Engineer: The target is a response regulator from Actinomycetaceae, possibly just one domain of it, and the binder is an 82-residue minibinder.

Target: MIRVALVDDQALVRSGLRIIVNTADDMEVVAEGANGLEALDIARSARPDVICMDIEMPVKDGLSAAREIVDECADSGPEIIMLTTFGDDYYVVDAVSAGISGFLLKTCRPEELLDAIRRVAEGKAILDDDVTRIVMNAMRQRSEGARGESGTRGSEMDAGHALDPRQALKAANVTDREREVLELLAAGHTNAEISEALFVSESTVKTHVSSLLRKVHARDRIQLVVWAHAHGIRPRS

Starting binder: MKKSEKLVRYMLEHMKEILEELKNTGNSEQEFDSYGWVFRFFEDMLEDLVKDNPELNKEFQKLKEEFKEPKEKYKEEQEKKN

Predicted starting complex, target first:
Amino acid sequence: MIRVALVDDQALVRSGLRIIVNTADDMEVVAEGANGLEALDIARSARPDVICMDIEMPVKDGLSAAREIVDECADSGPEIIMLTTFGDDYYVVDAVSAGISGFLLKTCRPEELLDAIRRVAEGKAILDDDVTRIVMNAMRQRSEGARGESGTRGSEMDAGHALDPRQALKAANVTDREREVLELLAAGHTNAEISEALFVSESTVKTHVSSLLRKVHARDRIQLVVWAHAHGIRPRS
Amino acid sequence: MKKSEKLVRYMLEHMKEILEELKNTGNSEQEFDSYGWVFRFFEDMLEDLVKDNPELNKEFQKLKEEFKEPKEKYKEEQEKKN
């Protein structure tokens, strides 16, 4: 029995989602909240397996609450699924960086919501192809924006700290082969495309991706892409 | 049958509440995105559940028809912003 909490400031949305979740035989809604502070209380007291949480809420927003829950509960906390609209694509990168378990658009079908809850309860991440493309585009725009900033303050001080990819790779014990995989992965290539580009099997690529996930403490492929962009690790071609 | 009919009627009533909320407020785009999403959840679930009950199916189809106006209004507002 998967124990689910629902957090959304709109009562009709929250009650509608409760009806949907409670139609499934393998899950139940055990707590509800209307803002990010209540989400924190739920994580501490009800200790659900999964929290489905809206991003934009009064008092404390869902992204802020998700970060605090992850920080306070670490590996023992609930899995978190963020719910969002199309206009929130730049929040996706920040949410993935906060270590959330899944991200769903408020256009998904009811079966997709129930399946996402099941999958994150099993320890899997839920980011579909559309969300993956949003993350990739947002990371590209942030990288181009940082490069386009010609201010003396930002370029000189933060570039050495934030954009020193050699130091980040060395600190994480990333090998030269793993770096080549990471650069292509950050460019949006599939394992099959990486396999072709580097003349190795897809099984070898998967092994390198698994090693990279472990070394940078990324939960999934998308967090690995976010890590690469945050440290200025970009494809050379 | 009694259990599933009770659930269907509850969902239909919830759809009515959503439509009333959408009509009574100068709804923000954010409210339509969330309320409309839940409305479409119930649309998806009810489509097969009401097929064999003409009374419930008639009510369901009426609610779907009523949803078209706020849906088209929202689409027009989004297109103007682009």

Where do they meet?

Analyst: The binder's first two helices cover a largely nonpolar helical stretch of the target, from Leu12 to Thr23, and the neighboring segment from Lys106 to Pro110. All structures and outcomes here are computed, so they are plausible but untested by experiment.

Engineer: What happens with the binder's tyrosine 10 to glutamine, together with aspartate 44 to glutamate?

Analyst: This candidate is predicted to bind far better and becomes the reference. Binder Gln10 rests on target Ile19, as the tyrosine does. Glu44 keeps the salt bridge to target Arg109 and the contact with Pro110, and now also packs against Arg109. Its extra reach may help, but neither edit can be credited alone.

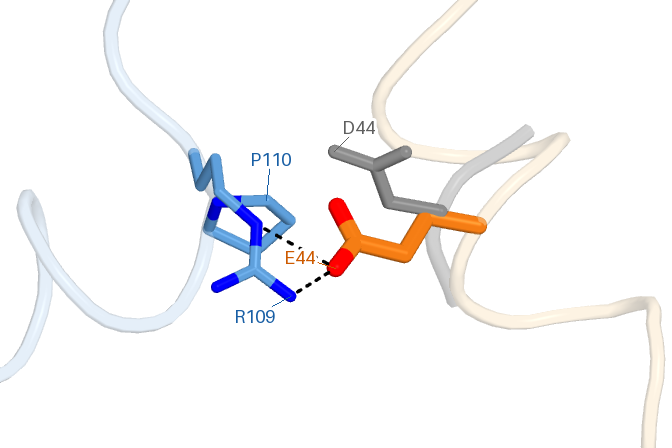
Aspartate 44 to glutamate beside Arg109 and Pro110, with the old side chain gray, the new one orange and target residues blue. The close-ups each come from a single predicted structure, whose polar contacts are dashed; some don't hold up in repeat predictions, and the text doesn't count them.

Engineer: And glutamate 31 to glutamine with methionine 45 to phenylalanine?

Analyst: The pair is predicted to be neutral, so the reference stands. Gln31 adds a backbone hydrogen bond to target Gln10, while Phe45 keeps the target's Ile20 and Thr23 but loses Pro110.

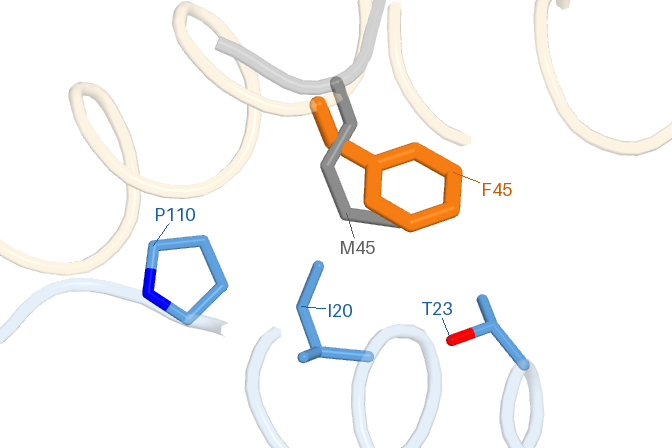
Methionine 45 to phenylalanine, with target Ile20, Thr23 and Pro110.

Engineer: What about tryptophan 37 to leucine?

Analyst: That is a predicted loss. Tryptophan lies against the target's Leu17, Leu83, Lys106, Thr107 and Cys108, and hydrogen-bonds to the Cys108 backbone. Leucine reaches only Lys106, probably being too small for this pocket, and its side chain cannot donate a hydrogen bond.

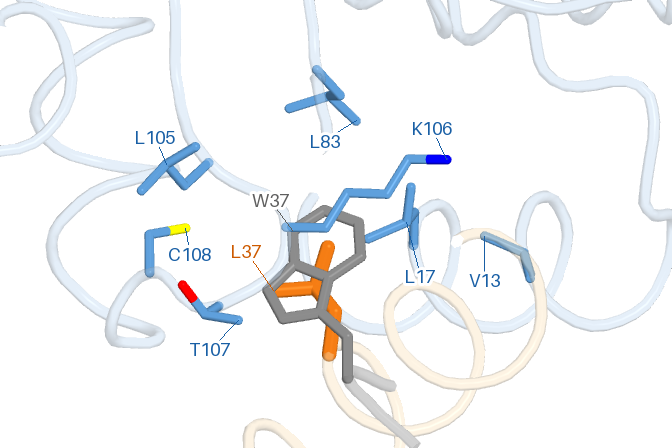
Tryptophan 37 to leucine, with target residues including Leu17, Leu83, Lys106 and Cys108.

Engineer: Isoleucine 18 to leucine?

Analyst: Predicted binding is essentially unchanged. Either side chain only grazes target Leu12, so little seems to be at stake.

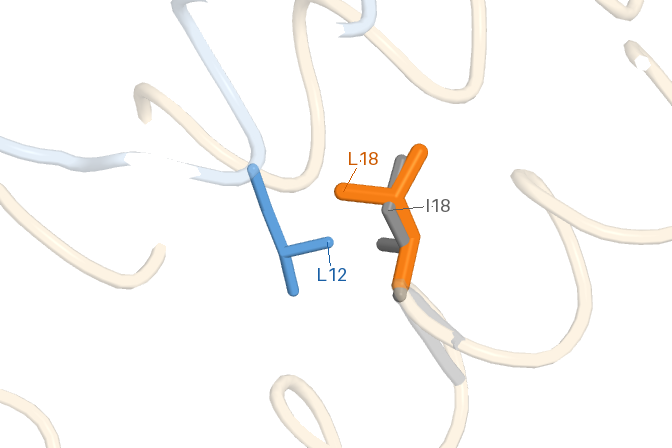
Isoleucine 18 to leucine near target Leu12, with the old binder overlaid on the new pose.

Engineer: How does tyrosine 35 to lysine fare?

Analyst: It is predicted to bind about as well. Tyrosine covers the target's Gln10, Leu12 and Val13. Lysine gives up the nonpolar pair but hydrogen-bonds to Gln10, while binder Ser34 loses its own bond to that residue. The ring appears dispensable.

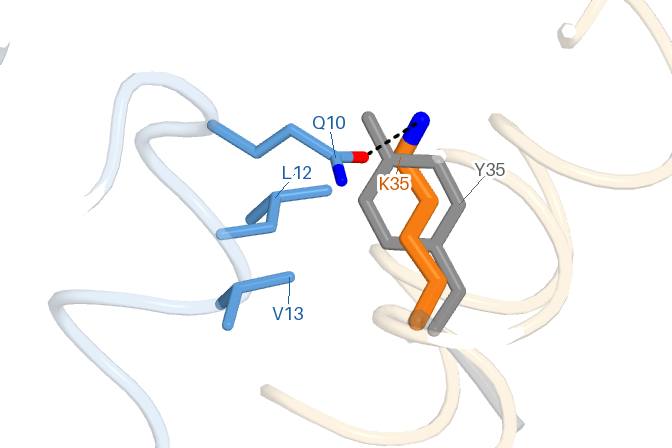
Tyrosine 35 to lysine, with target Gln10, Leu12 and Val13.

Engineer: Glutamine 30 to arginine?

Analyst: The edit is predicted to be neutral. A contact with target Thr85 gives way to a salt bridge with Glu56. Charge pairs near water often yield little, which may apply here.

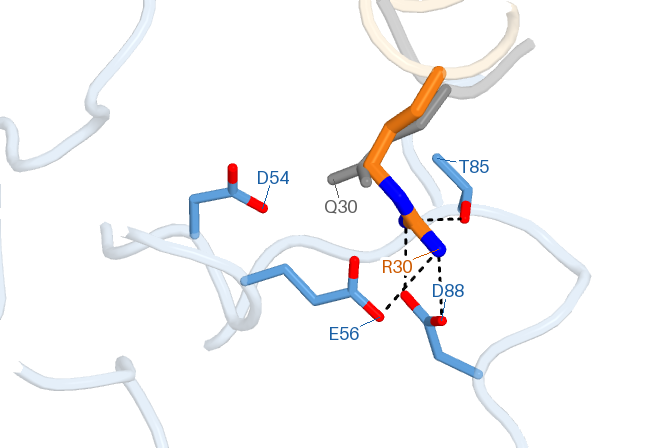
Glutamine 30 to arginine, with target residues including Glu56 and Thr85.

Engineer: What does serine 34 to glutamine do?

Analyst: It is predicted to diminish binding. Serine hydrogen-bonds to the target's Gln10 and Lys106, whereas glutamine keeps only Lys106. New bonds from binder Tyr35 and Trp37 apparently don't compensate. The longer side chain may fit this polar spot less well.

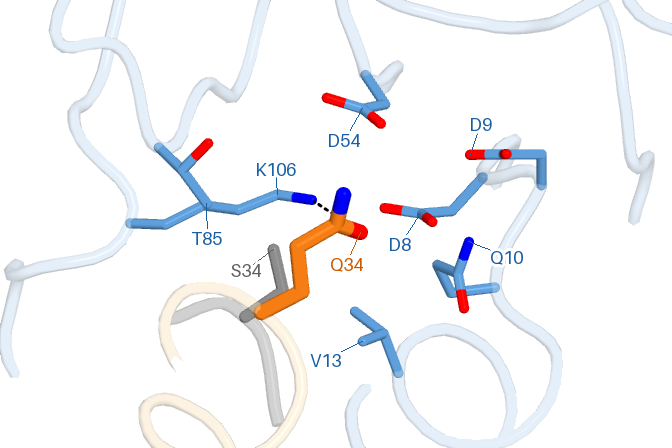
Serine 34 to glutamine, with target residues including Gln10, Thr85 and Lys106.

Engineer: Suppose we combine glutamate 31 to lysine and tyrosine 35 to aspartate.

Analyst: That makes a far poorer predicted binder. Position 31 loses its steady contact with target Gln10, and Asp35 only brushes the Gln10, Leu12 and Val13 that tyrosine covers. A short acid plausibly suits that mostly nonpolar patch badly, though either edit could be responsible.

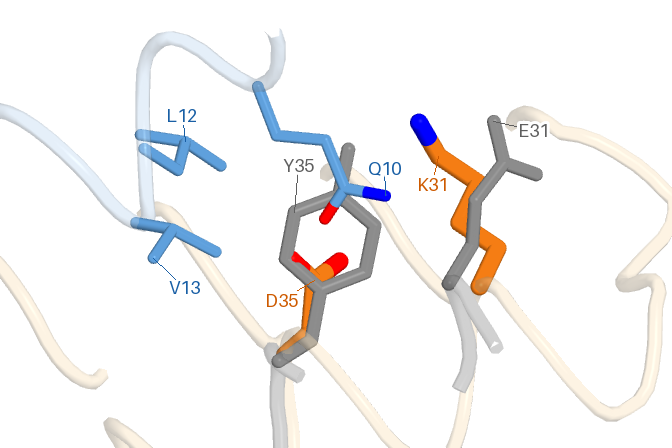
Tyrosine 35 to aspartate and glutamate 31 to lysine, with target Gln10, Leu12 and Val13.

Engineer: Valine 38 to tyrosine?

Analyst: The predicted loss is large. Valine sits against the target's Val13 and Gly16, where the missing side chain lets the helices approach closely. The tyrosine candidate cannot be placed reliably, so its contacts are unknown, but crowding is a reasonable guess.

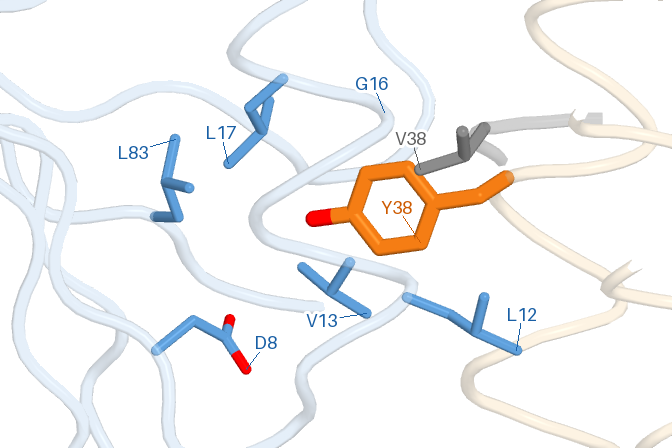
Valine 38 to tyrosine, with target residues including Val13, Gly16 and Leu17.

Engineer: And glutamate 31 to glutamine by itself?

Analyst: Predicted binding holds level. Both side chains lean on target Gln10, suggesting that this contact needs no negative charge.

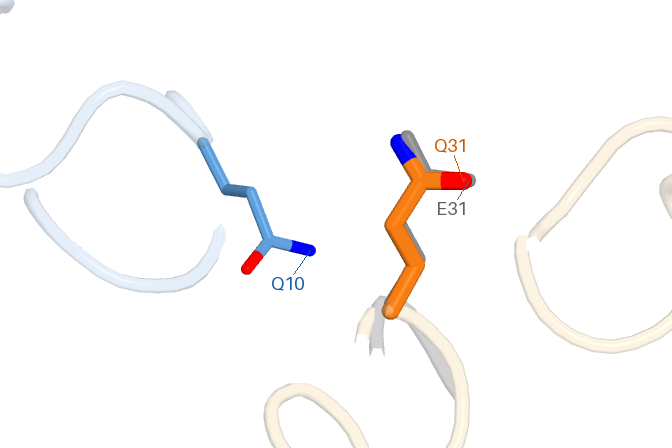
Glutamate 31 to glutamine beside target Gln10.

Engineer: What about glutamate 17 to arginine?

Analyst: It brings no clear predicted gain or loss. Both pack on target Leu12, presumably through their hydrocarbon stems, which would make the charge at the tip unimportant.

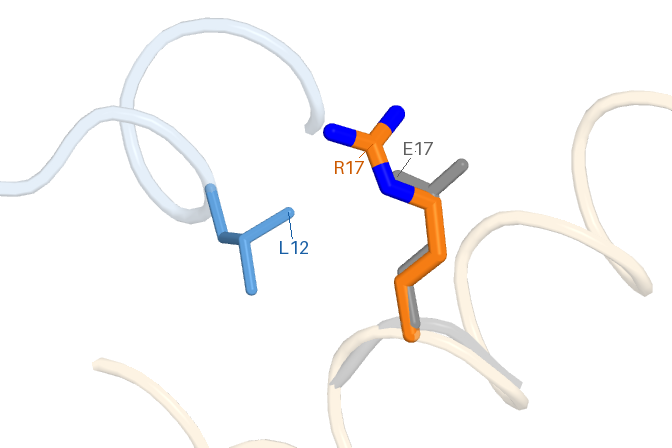
Glutamate 17 to arginine near target Leu12, with the old binder overlaid on the new pose.

Engineer: Glutamate 17 to glutamine, plus tyrosine 35 to phenylalanine?

Analyst: Together they are predicted to be neutral. Gln17 still meets target Leu12, and Phe35 covers the same patch as tyrosine without the hydroxyl. A hydrogen bond to target Gln10 shifts from binder Ser34 to Glu31.

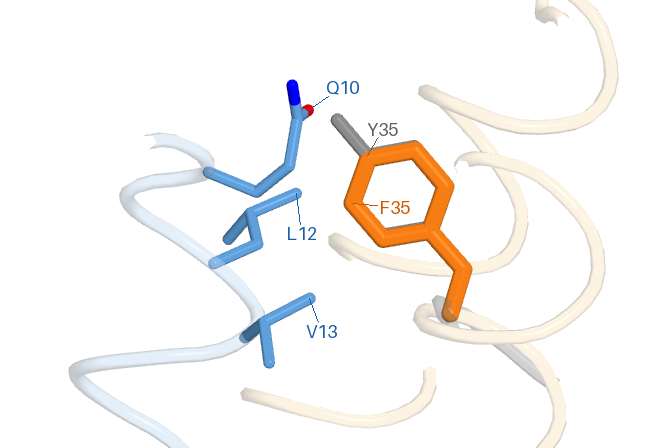
Tyrosine 35 to phenylalanine, with target Gln10, Leu12 and Val13.

Engineer: How about isoleucine 18 to phenylalanine with serine 34 to aspartate?

Analyst: This candidate is predicted to bind far worse. Phe18 remains at the fringe of target Leu12. Asp34 keeps a hydrogen bond to target Gln10 but loses Lys106, despite their opposite charges. Binder Arg40 gains bonds to the target backbone, while other packing slips. Position 34 is my suspect, but the edits aren't separated.

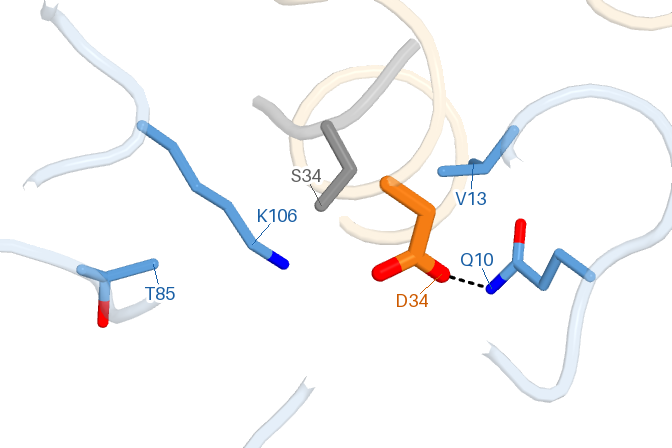
Serine 34 to aspartate, with target Gln10, Val13, Thr85 and Lys106.

Engineer: Glutamate 44 to arginine?

Analyst: Predicted binding stays about the same. The salt bridge with target Arg109 becomes a close meeting of like charges, yet arginine still packs on Arg109 and Pro110 and adds Glu111. Packing by a long side chain may matter more here than charge.

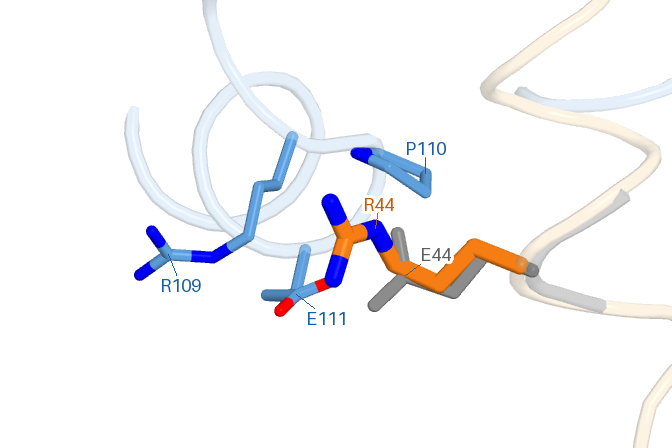
Glutamate 44 to arginine, with target Arg109, Pro110 and Glu111.

Engineer: Phenylalanine 41 to tryptophan?

Analyst: That is predicted to be neutral. Both rings contact the target's Leu17, Ile20, Cys108, Arg109, Pro110 and Leu113. Tryptophan adds a hydrogen bond to the Cys108 backbone, but binder Trp37, Glu44 and Met45 each lose some packing, perhaps offsetting it.

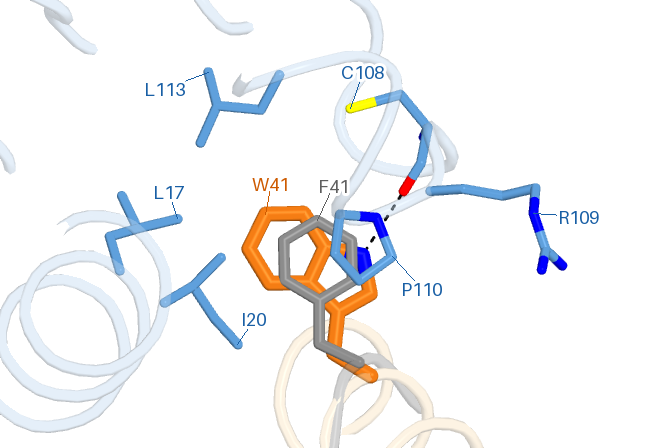
Phenylalanine 41 to tryptophan, with target residues including Leu17, Ile20, Cys108 and Pro110.

Engineer: Glutamate 21 to asparagine together with valine 38 to glutamate?

Analyst: The combination is predicted to be strongly deleterious. Asn21 retains target Leu12. Glu38 still meets Val13 and Gly16 and hydrogen-bonds to the Leu17 backbone, but binder His14, Trp37 and Phe41 all lose contacts. Burying a charge is a likely cost, although the other edit may contribute.

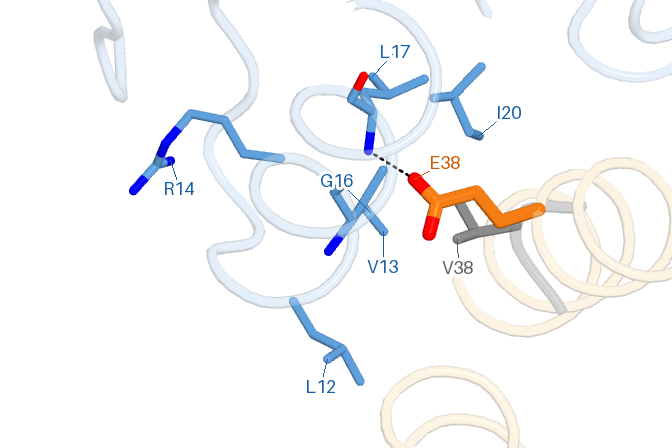
Valine 38 to glutamate, with target residues including Val13, Gly16 and Leu17.

Engineer: And phenylalanine 41 to methionine?

Analyst: It is predicted to boost binding, and this candidate becomes the reference. Methionine keeps the target's Ile20, Arg109 and Pro110 but gives up Leu17, Cys108 and Leu113. A flexible chain might settle more easily than a ring, but the contacts don't explain the gain.

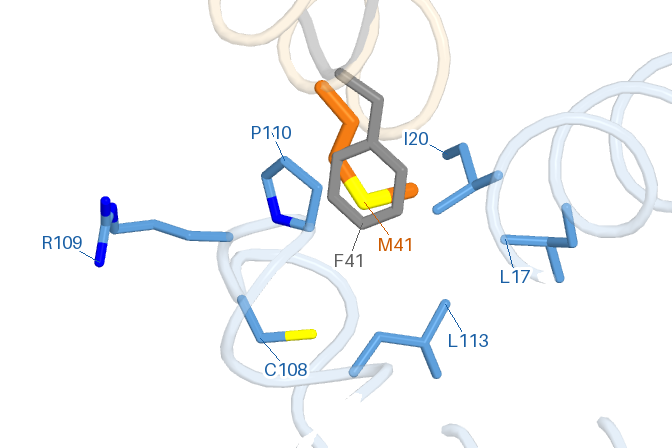
Phenylalanine 41 to methionine, with target residues including Ile20, Arg109 and Pro110.

Engineer: Which design is best overall?

Analyst: That last one, which carries tyrosine 10 to glutamine, aspartate 44 to glutamate and phenylalanine 41 to methionine. It is predicted to bind far better than the start, with a confidently modelled interface.

Final binder: MKKSEKLVRQMLEHMKEILEELKNTGNSEQEFDSYGWVFRMFEEMLEDLVKDNPELNKEFQKLKEEFKEPKEKYKEEQEKKN

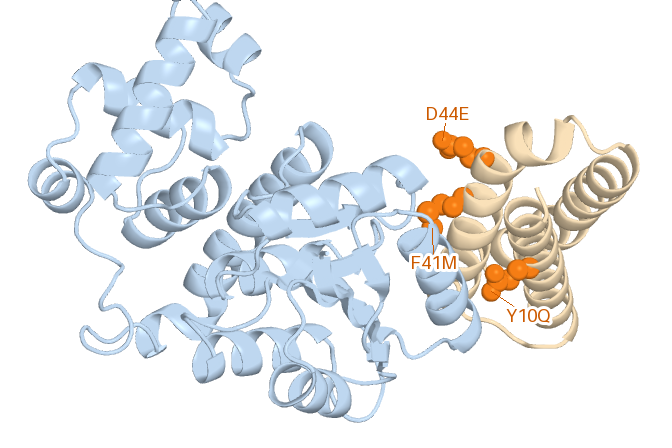
The final complex, with the target pale blue, the binder pale orange and the side chains that differ from the start as orange spheres.

Engineer: So what does this target want from a binder?

Analyst: The predictions favor a nonpolar core on the binder's second helix: large Trp37 reaching the target's Cys108 backbone, compact Val38 against Val13 and Gly16, and flexible Met41 by Ile20 and Pro110. Binder Phe42 and Met45 extend that core, and His14 hydrogen-bonds along the target helix, though His14 and Phe42 are never varied.

Around the core, they favor small, polar Ser34 by target Lys106, and binder Gln10 paired with a long side chain at 44. Position 35 accepts a ring or lysine, and 17 and 30 tolerate changes of charge. Avoid shrinking Trp37, putting a bulky ring at 38 or lengthening Ser34. Acids at 34, 35 and 38 also look risky, although each appears only alongside another edit.